A surface that sets acidic side chains beside an apolar patch poses two problems for a binder. Carboxylates are costly to take out of water unless they receive polar partners, while rings and aliphatic groups call for close packing. The site considered here, formed mostly by loops of a halocyanin domain-containing protein from Halobacteria, presents both.

The target sequence is: MYKTITSGRGNDYGNENETFDGWLDDVNNYTGVVDKMDVEQPEVVVGAEGNRGSFAFEPAAIKVSRGTTVKWVWTGEGGYHNVVDEGSSFESDLVQEEGSTFTHTFDSSGVYKYACTPHEALGMKGVIVVE

The starting binder is an antibody Fv: VH: QVQLQESGPGLVKPSETLSLTCTVSGFSVSDPWWSWIRQPPGKGLEWIGYIFDGIPITFHSPLKSRVTISVDTSKNQFSLKLSSVTAADTAVYYCAKVQQLRSESGTRNYVVVYWGQGTLVTVSS VL: DIQMTQSPSSLSASVGDRVTITCRASENIYNGLAWYQQKQGKAPKLLLYAASSLYDGVPSRFSGSGSGTDYTLTISSLQPEDFATYFCQHERRFPLTFGQGTKLEIK

A model of the two together, with the target as the first chain:
Amino acid sequence: MYKTITSGRGNDYGNENETFDGWLDDVNNYTGVVDKMDVEQPEVVVGAEGNRGSFAFEPAAIKVSRGTTVKWVWTGEGGYHNVVDEGSSFESDLVQEEGSTFTHTFDSSGVYKYACTPHEALGMKGVIVVE
Amino acid sequence: QVQLQESGPGLVKPSETLSLTCTVSGFSVSDPWWSWIRQPPGKGLEWIGYIFDGIPITFHSPLKSRVTISVDTSKNQFSLKLSSVTAADTAVYYCAKVQQLRSESGTRNYVVVYWGQGTLVTVSS
Amino acid sequence: DIQMTQSPSSLSASVGDRVTITCRASENIYNGLAWYQQKQGKAPKLLLYAASSLYDGVPSRFSGSGSGTDYTLTISSLQPEDFATYFCQHERRFPLTFGQGTKLEIK
Repeated sequence: MYKTITSGRGNDYGNENETFDGWLDDVNNYTGVVDKMDVEQPEVVVGAEGNRGSFAFEPAAIKVSRGTTVKWVWTGEGGYHNVVDEGSSFESDLVQEEGSTFTHTFDSSGVYKYACTPHEALGMKGVIVVE
Repeated sequence: QVQLQESGPGLVKPSETLSLTCTVSGFSVSDPWWSWIRQPPGKGLEWIGYIFDGIPITFHSPLKSRVTISVDTSKNQFSLKLSSVTAADTAVYYCAKVQQLRSESGTRNYVVVYWGQGTLVTVSS
Repeated sequence: DIQMTQSPSSLSASVGDRVTITCRASENIYNGLAWYQQKQGKAPKLLLYAASSLYDGVPSRFSGSGSGTDYTLTISSLQPEDFATYFCQHERRFPLTFGQGTKLEIK
């Protein structure tokens, strides 16, 4: 579920990002939800710079249309990473090889919170908003 | 074949640092997932933190600022330091190896397969 | 964090009895549940994982079931060596958490 901050943007000078009930509060590469509604196969980088190392999904949050297949692509940095849905609708293998990929097709609207299992506590988390 | 053995002082004074070492055989400590788990007397099990791929992570908020977990690959050991201890830190301390097991449905499940014998650390004046 | 609640906290049973112990998660854990046995003075041992998968070398009198938030460990015919404390653990995301334990005493 994508939350709109109820304070107006003109009144909230330092807080322009959705928090998803605090899920992304500790994600230091999160700068807002990136609109990918018109992109056939949006990509998310696994092991991007962030969270004091190569422990980021970049972008941290994207918005896509129902029926979109999202592709996660590994940099090979930061060691082993995976992509795991909090609600268990998708789970990749733990992989470290540069150029590895994982895909998932999102057929149902909603907010999907996911993380790298070993690096969640470092802030390696993401969100897919499906509309 | 895989064996984990805790070592370190069994008695620590309040406000001092608890220090334990786990010696590993059968696996390299540079491989994934090692952990420290403790069990206060008569109580349940509590994760202190883990090392994944050489990176230490702690989850228990009251402990986070007091915990240092480290790896010595030359000795095939990993260690726990817990600073500023109180009587509440009295517990049996286990080192542990977390394994990823695959279910019949294909899910990946994280469980502790290998435990050390455990060592009681008492915090007392 | 996912909270794990076990029931009962203790029970007594006779050799040969069928015993059940339950574990409830604070949210759906999608069958990501392990069971451990801990005998007095010893480290825990893994019994089951993924709710119902028996770990290698564990006697077949141990079984697991459940889904969603509610899970059960069953010992089909209790043996004297089954006196122990039993813990559940969710397996899905960090931090991993344990239930508070169930102490099984054999009459």

All structures and binding outcomes are computational estimates, and none has been measured. Numbering is sequential along each chain, without an antibody scheme.

In the starting model, heavy-chain W33, F52, I55, I57, F59 and Y110, with light-chain F94, cover the largely apolar patch of target F55, Y80, L94, T117, P118, H119, A121 and L122. Heavy-chain R108 and light-chain R92 and R93 form salt bridges with target D93, E91 and E86, respectively. Each candidate is built from, and compared with, the best design so far, called the baseline.

The first candidate combines heavy-chain Y50R and T107K, replacing residues that have no steady contact with the target. It is predicted to behave as a severely compromised binder. No reliable complex emerges, so contacts cannot explain the loss, although a charge at heavy-chain position 50 may be poorly accommodated near target P118.

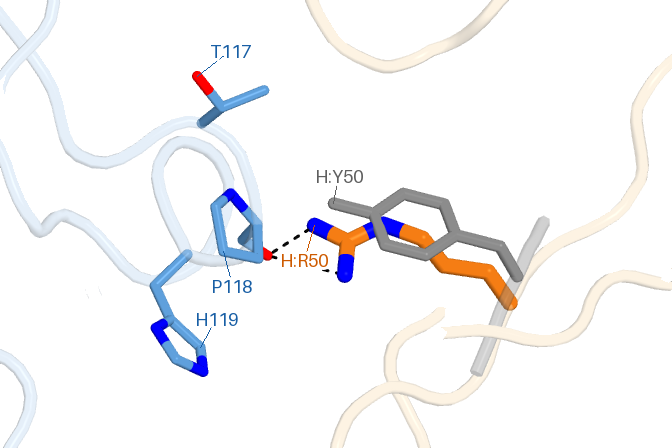
Heavy-chain Y50R is shown near target T117, P118 and H119, with the old side chain gray, the new one orange and target residues blue. Dashes in these pictures mark polar contacts in a single prediction; the description keeps to bonds found in a majority of the models.

Heavy-chain W33K and F52W alter two aromatics, the first resting on target T117 and P118 and the second on target Y80, L94, P118 and H119. This variant is expected to bind far less tightly than the baseline. Its placement is uncertain; lysine may suit the apolar patch poorly, or tryptophan may crowd it.

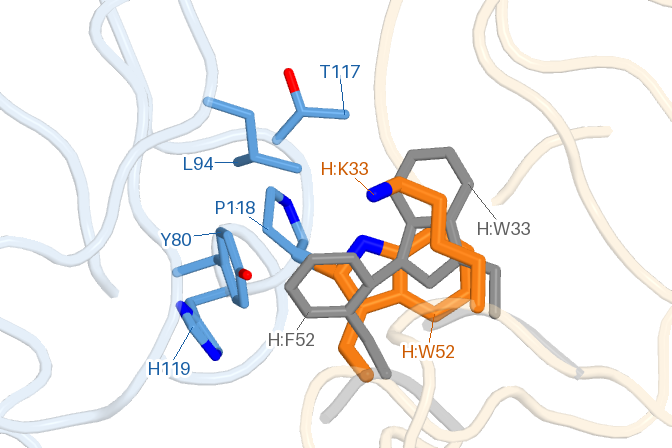
Heavy-chain W33K and F52W are shown with target Y80, L94, T117, P118 and H119.

The next candidate pairs heavy-chain Y50R with light-chain R93Q, whose original arginine lies against target E86 in a salt bridge. Were the binder to take on both, the predicted result would be a large loss of binding. No dependable pose is found. Suspicion falls again on heavy-chain R50, but removing the salt bridge could also be responsible.

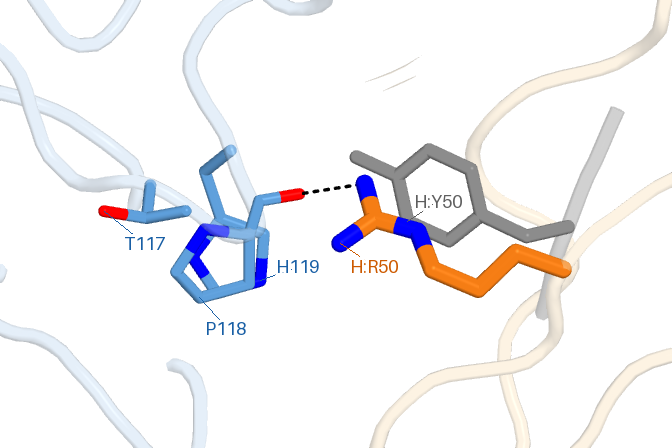
Heavy-chain Y50R is shown beside target T117, P118 and H119.

Heavy-chain Y50L and R108Y replace the tyrosine that lacks a steady partner and the arginine paired with target D93. In the model this variant behaves as an improved binder, and it becomes the baseline. Heavy-chain Y108 packs against target E91, makes a backbone hydrogen bond with it and also hydrogen-bonds to target D93, whereas heavy-chain L50 makes no steady contact. Elsewhere, heavy-chain F52 loses target H119, and light-chain Y30 its hydrogen bond to the backbone of target G87. Engaging both acidic residues plausibly outweighs these losses, although neither mutation is tested alone.

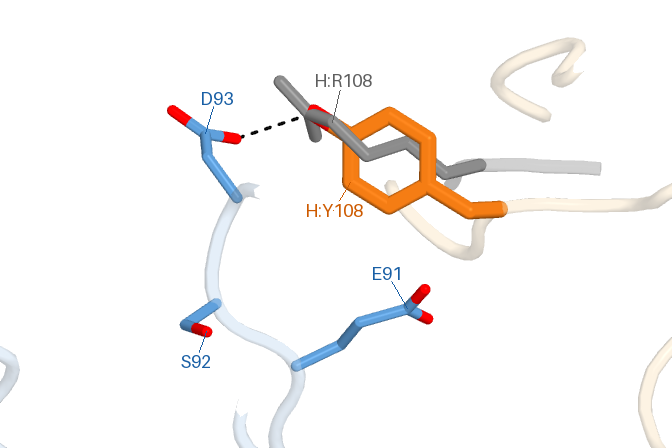
Heavy-chain R108Y is shown with target E91, S92 and D93.

Heavy-chain T107A changes a residue that grazes target S88 and E91, and the accompanying light-chain F94T removes a ring from target T117. Computed binding is much weaker than the baseline's. The complex cannot be placed with confidence, but lost aromatic packing is a reasonable suspect.

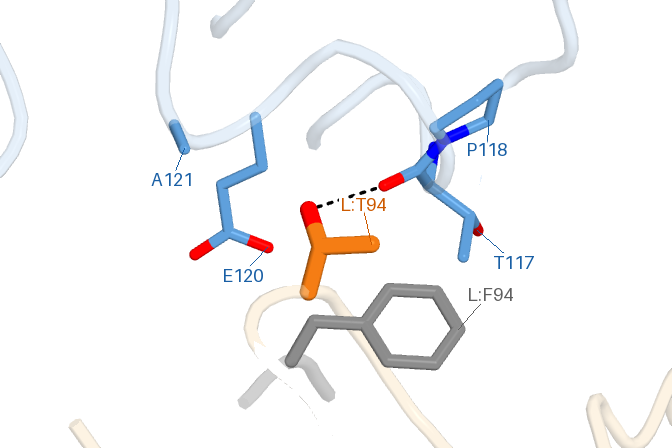
Light-chain F94T is shown with target T117, P118, E120 and A121.

Heavy-chain Y108R reverts the tyrosine bonded to target E91 and D93, while light-chain F94Y adds a hydroxyl to the ring on target T117. Adopting both would be expected to weaken binding greatly. No credible pose results. Because the starting design has a defined interface with heavy-chain R108, the reversion seems an incomplete explanation, and burying the hydroxyl may add a penalty.

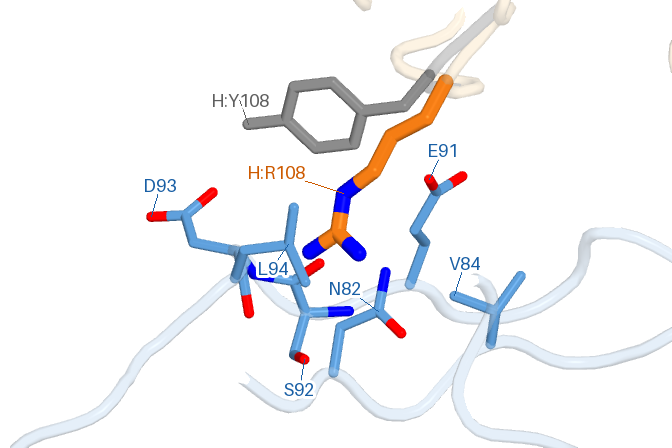
Heavy-chain Y108R is laid onto the baseline pose near target E91, S92 and D93.

Heavy-chain F52T removes the ring that meets target Y80, L94 and P118, and light-chain R92P removes a hydrogen bond to target S88 and a salt bridge to E91. The pair yields a badly compromised binder in the prediction, with no trustworthy pose. Both parts of the site presumably lose support, and proline may also distort the light-chain loop.

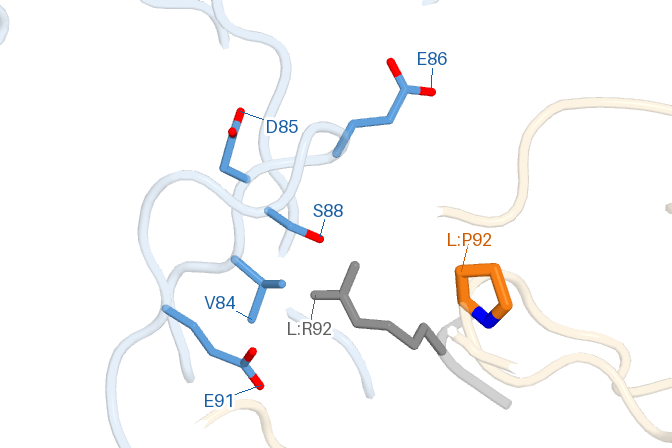
Light-chain R92P is laid onto the baseline pose near target E86, S88 and E91.

Heavy-chain W33F and E104S change a tryptophan now lying on target L94 and P118 and a glutamate without a steady partner. This variant is predicted to bind more tightly, and both mutations are carried forward. Heavy-chain F33 keeps the same contacts, and heavy-chain F52 regains target H119. A smaller ring may let its neighbour settle while preserving the apolar character that lysine lacks; removing a negative charge may also ease repulsion from the acidic site.

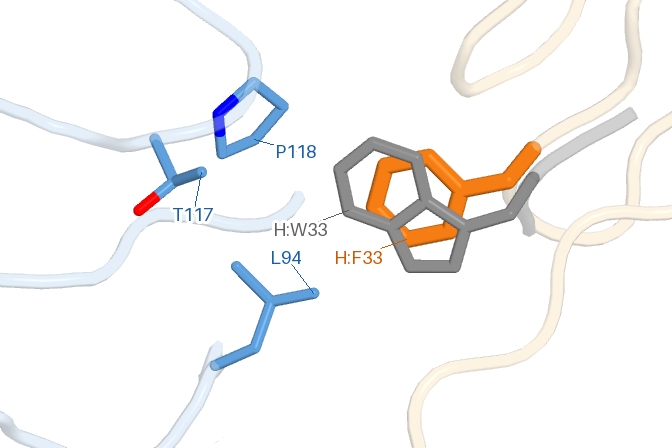
Heavy-chain W33F is shown with target L94, T117 and P118.

Heavy-chain I57M and light-chain Y30P replace an isoleucine currently touching target P118 and a tyrosine covering target G87 and S88. Together they would bring a large loss of modelled binding. The pose shifts: heavy-chain M57 meets target H119, light-chain P30 has no steady contact, and light-chain R92 loses its hydrogen bond to target S88. New contacts from heavy-chain P32, I55 and Y110 to target Y80, F55 and N82, respectively, apparently fail to compensate.

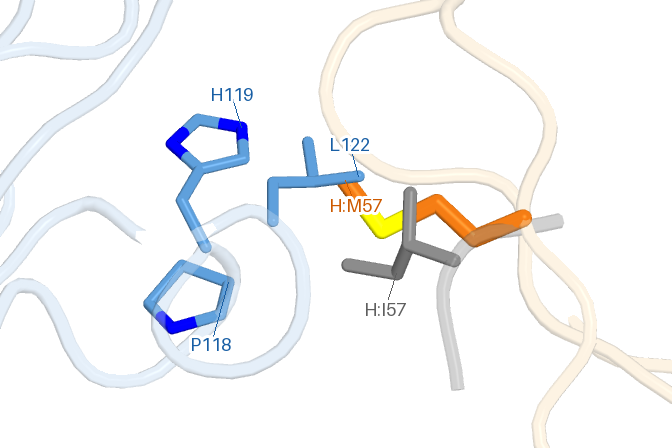
Heavy-chain I57M is shown with target P118, H119 and L122.

Heavy-chain L50Y restores tyrosine where leucine lacks a steady contact, and heavy-chain T107N replaces a threonine that only brushes target E91. The variant is computed to be an improved binder and becomes the baseline. Heavy-chain Y50 now rests on target P118 and hydrogen-bonds to its backbone, while heavy-chain N107 hydrogen-bonds to target E91. Heavy-chain F33 relinquishes target L94 and P118, and heavy-chain I57 also leaves P118. Either new bond may contribute, and since the same tyrosine had no steady contact at the start, its role probably depends on its surroundings.

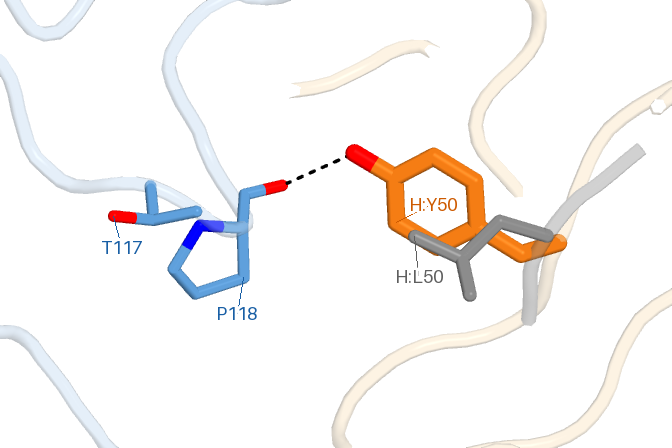
Heavy-chain L50Y is shown with target T117 and P118.

Light-chain R92N and R93M neutralise two arginines, the first bonded to target S88 and E91 and the second now bridging target E86 and E120. Predicted binding falls far below that of the baseline. No pose is well supported, consistent with a need for positive charge opposite these glutamates.

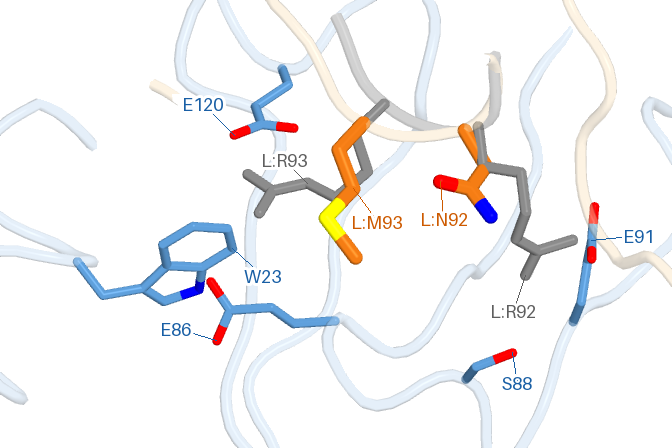
Light-chain R92N and R93M are laid onto the baseline pose near target E86, S88, E91 and E120.

Heavy-chain S103G and Y108P replace a serine with no steady contact and the tyrosine engaging target E91 and D93. Were both introduced, binding would be expected to drop steeply. Heavy-chain P108 still touches target E91 but makes neither hydrogen bond, and heavy-chain R102 gains a salt bridge to target D93. Proline lacks both a hydroxyl and a backbone NH, which may explain the loss, though either mutation could reshape the loop.

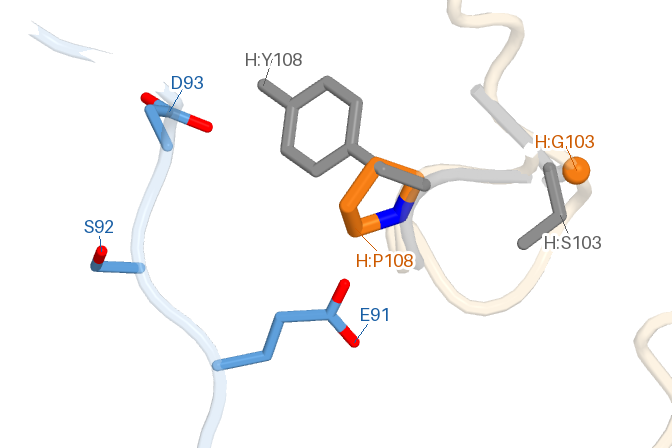
Heavy-chain S103G and Y108P are shown with target E91, S92 and D93.

Heavy-chain Y108S and light-chain R92S shorten two residues that converge on target E91 and also contact target D93 and S88, respectively. This variant is modelled as a greatly weakened binder. Its pose is unresolved, but serine is probably too short to reproduce either set of interactions.

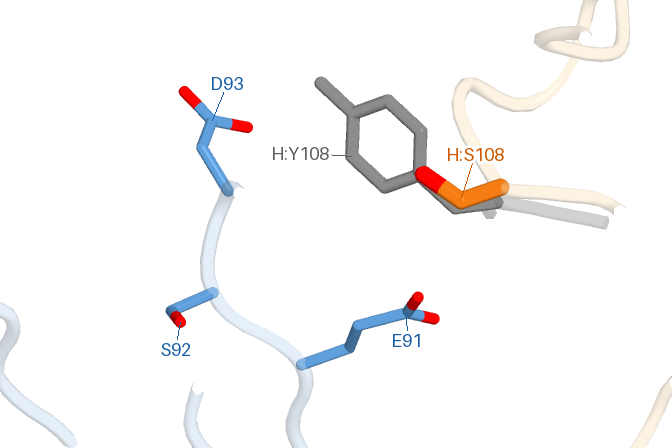
Heavy-chain Y108S is laid onto the baseline pose near target E91, S92 and D93.

Heavy-chain F52I and I55K alter the ring among target Y80, L94, P118 and H119 and the isoleucine against target F55. The variant is predicted to bind far less tightly than the baseline. No convincing complex is obtained; isoleucine may fill the ring's space poorly, and lysine brings charge to an apolar contact.

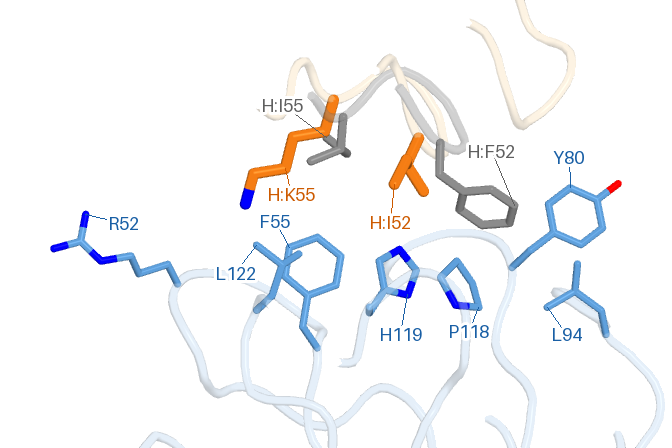
Heavy-chain F52I and I55K are shown with target F55, Y80, L94, P118 and H119.

The best design overall is therefore the tenth candidate, which differs from the start by heavy-chain W33F, E104S, T107N and R108Y. It is predicted to bind far better than the starting Fv, through a confidently modelled interface.

Its sequence is: VH: QVQLQESGPGLVKPSETLSLTCTVSGFSVSDPFWSWIRQPPGKGLEWIGYIFDGIPITFHSPLKSRVTISVDTSKNQFSLKLSSVTAADTAVYYCAKVQQLRSSSGNYNYVVVYWGQGTLVTVSS VL: DIQMTQSPSSLSASVGDRVTITCRASENIYNGLAWYQQKQGKAPKLLLYAASSLYDGVPSRFSGSGSGTDYTLTISSLQPEDFATYFCQHERRFPLTFGQGTKLEIK

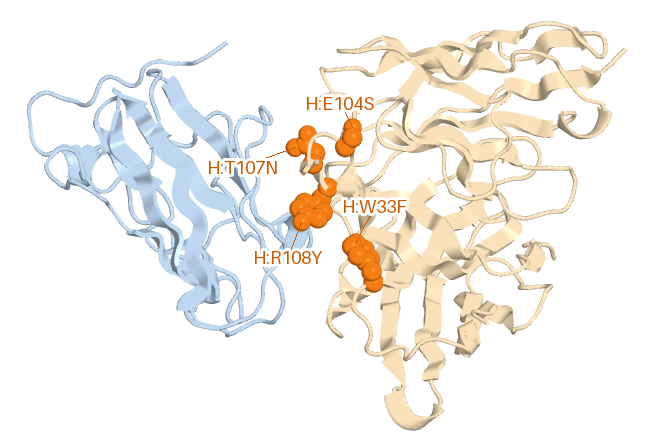
The final complex is shown with the target pale blue, the binder pale orange and the side chains that differ from the start as orange spheres.

Because mutations were made in pairs, the preferences of individual positions remain inferences. Over the apolar patch, the predictions favor aromatic and aliphatic side chains: heavy-chain F52 among target Y80, L94, P118 and H119; heavy-chain Y50 and Y110 and light-chain F94 around target T117 and P118; and heavy-chain I55 and I57 on target F55 and L122. Phenylalanine suits heavy-chain position 33, and heavy-chain D53 adds a hydrogen bond to the backbone of target Y80.

Along the acidic region, they favor light-chain R92 and R93 opposite target E91, E86 and E120, light-chain Y30 over target G87 and S88, and neutral hydrogen-bonding residues, heavy-chain N107 and Y108, at target E91 and D93. They disfavor positive charge near the apolar patch, proline in place of contacting loop residues, and replacement of heavy-chain F52 or Y108 or of light-chain R92, R93 or F94.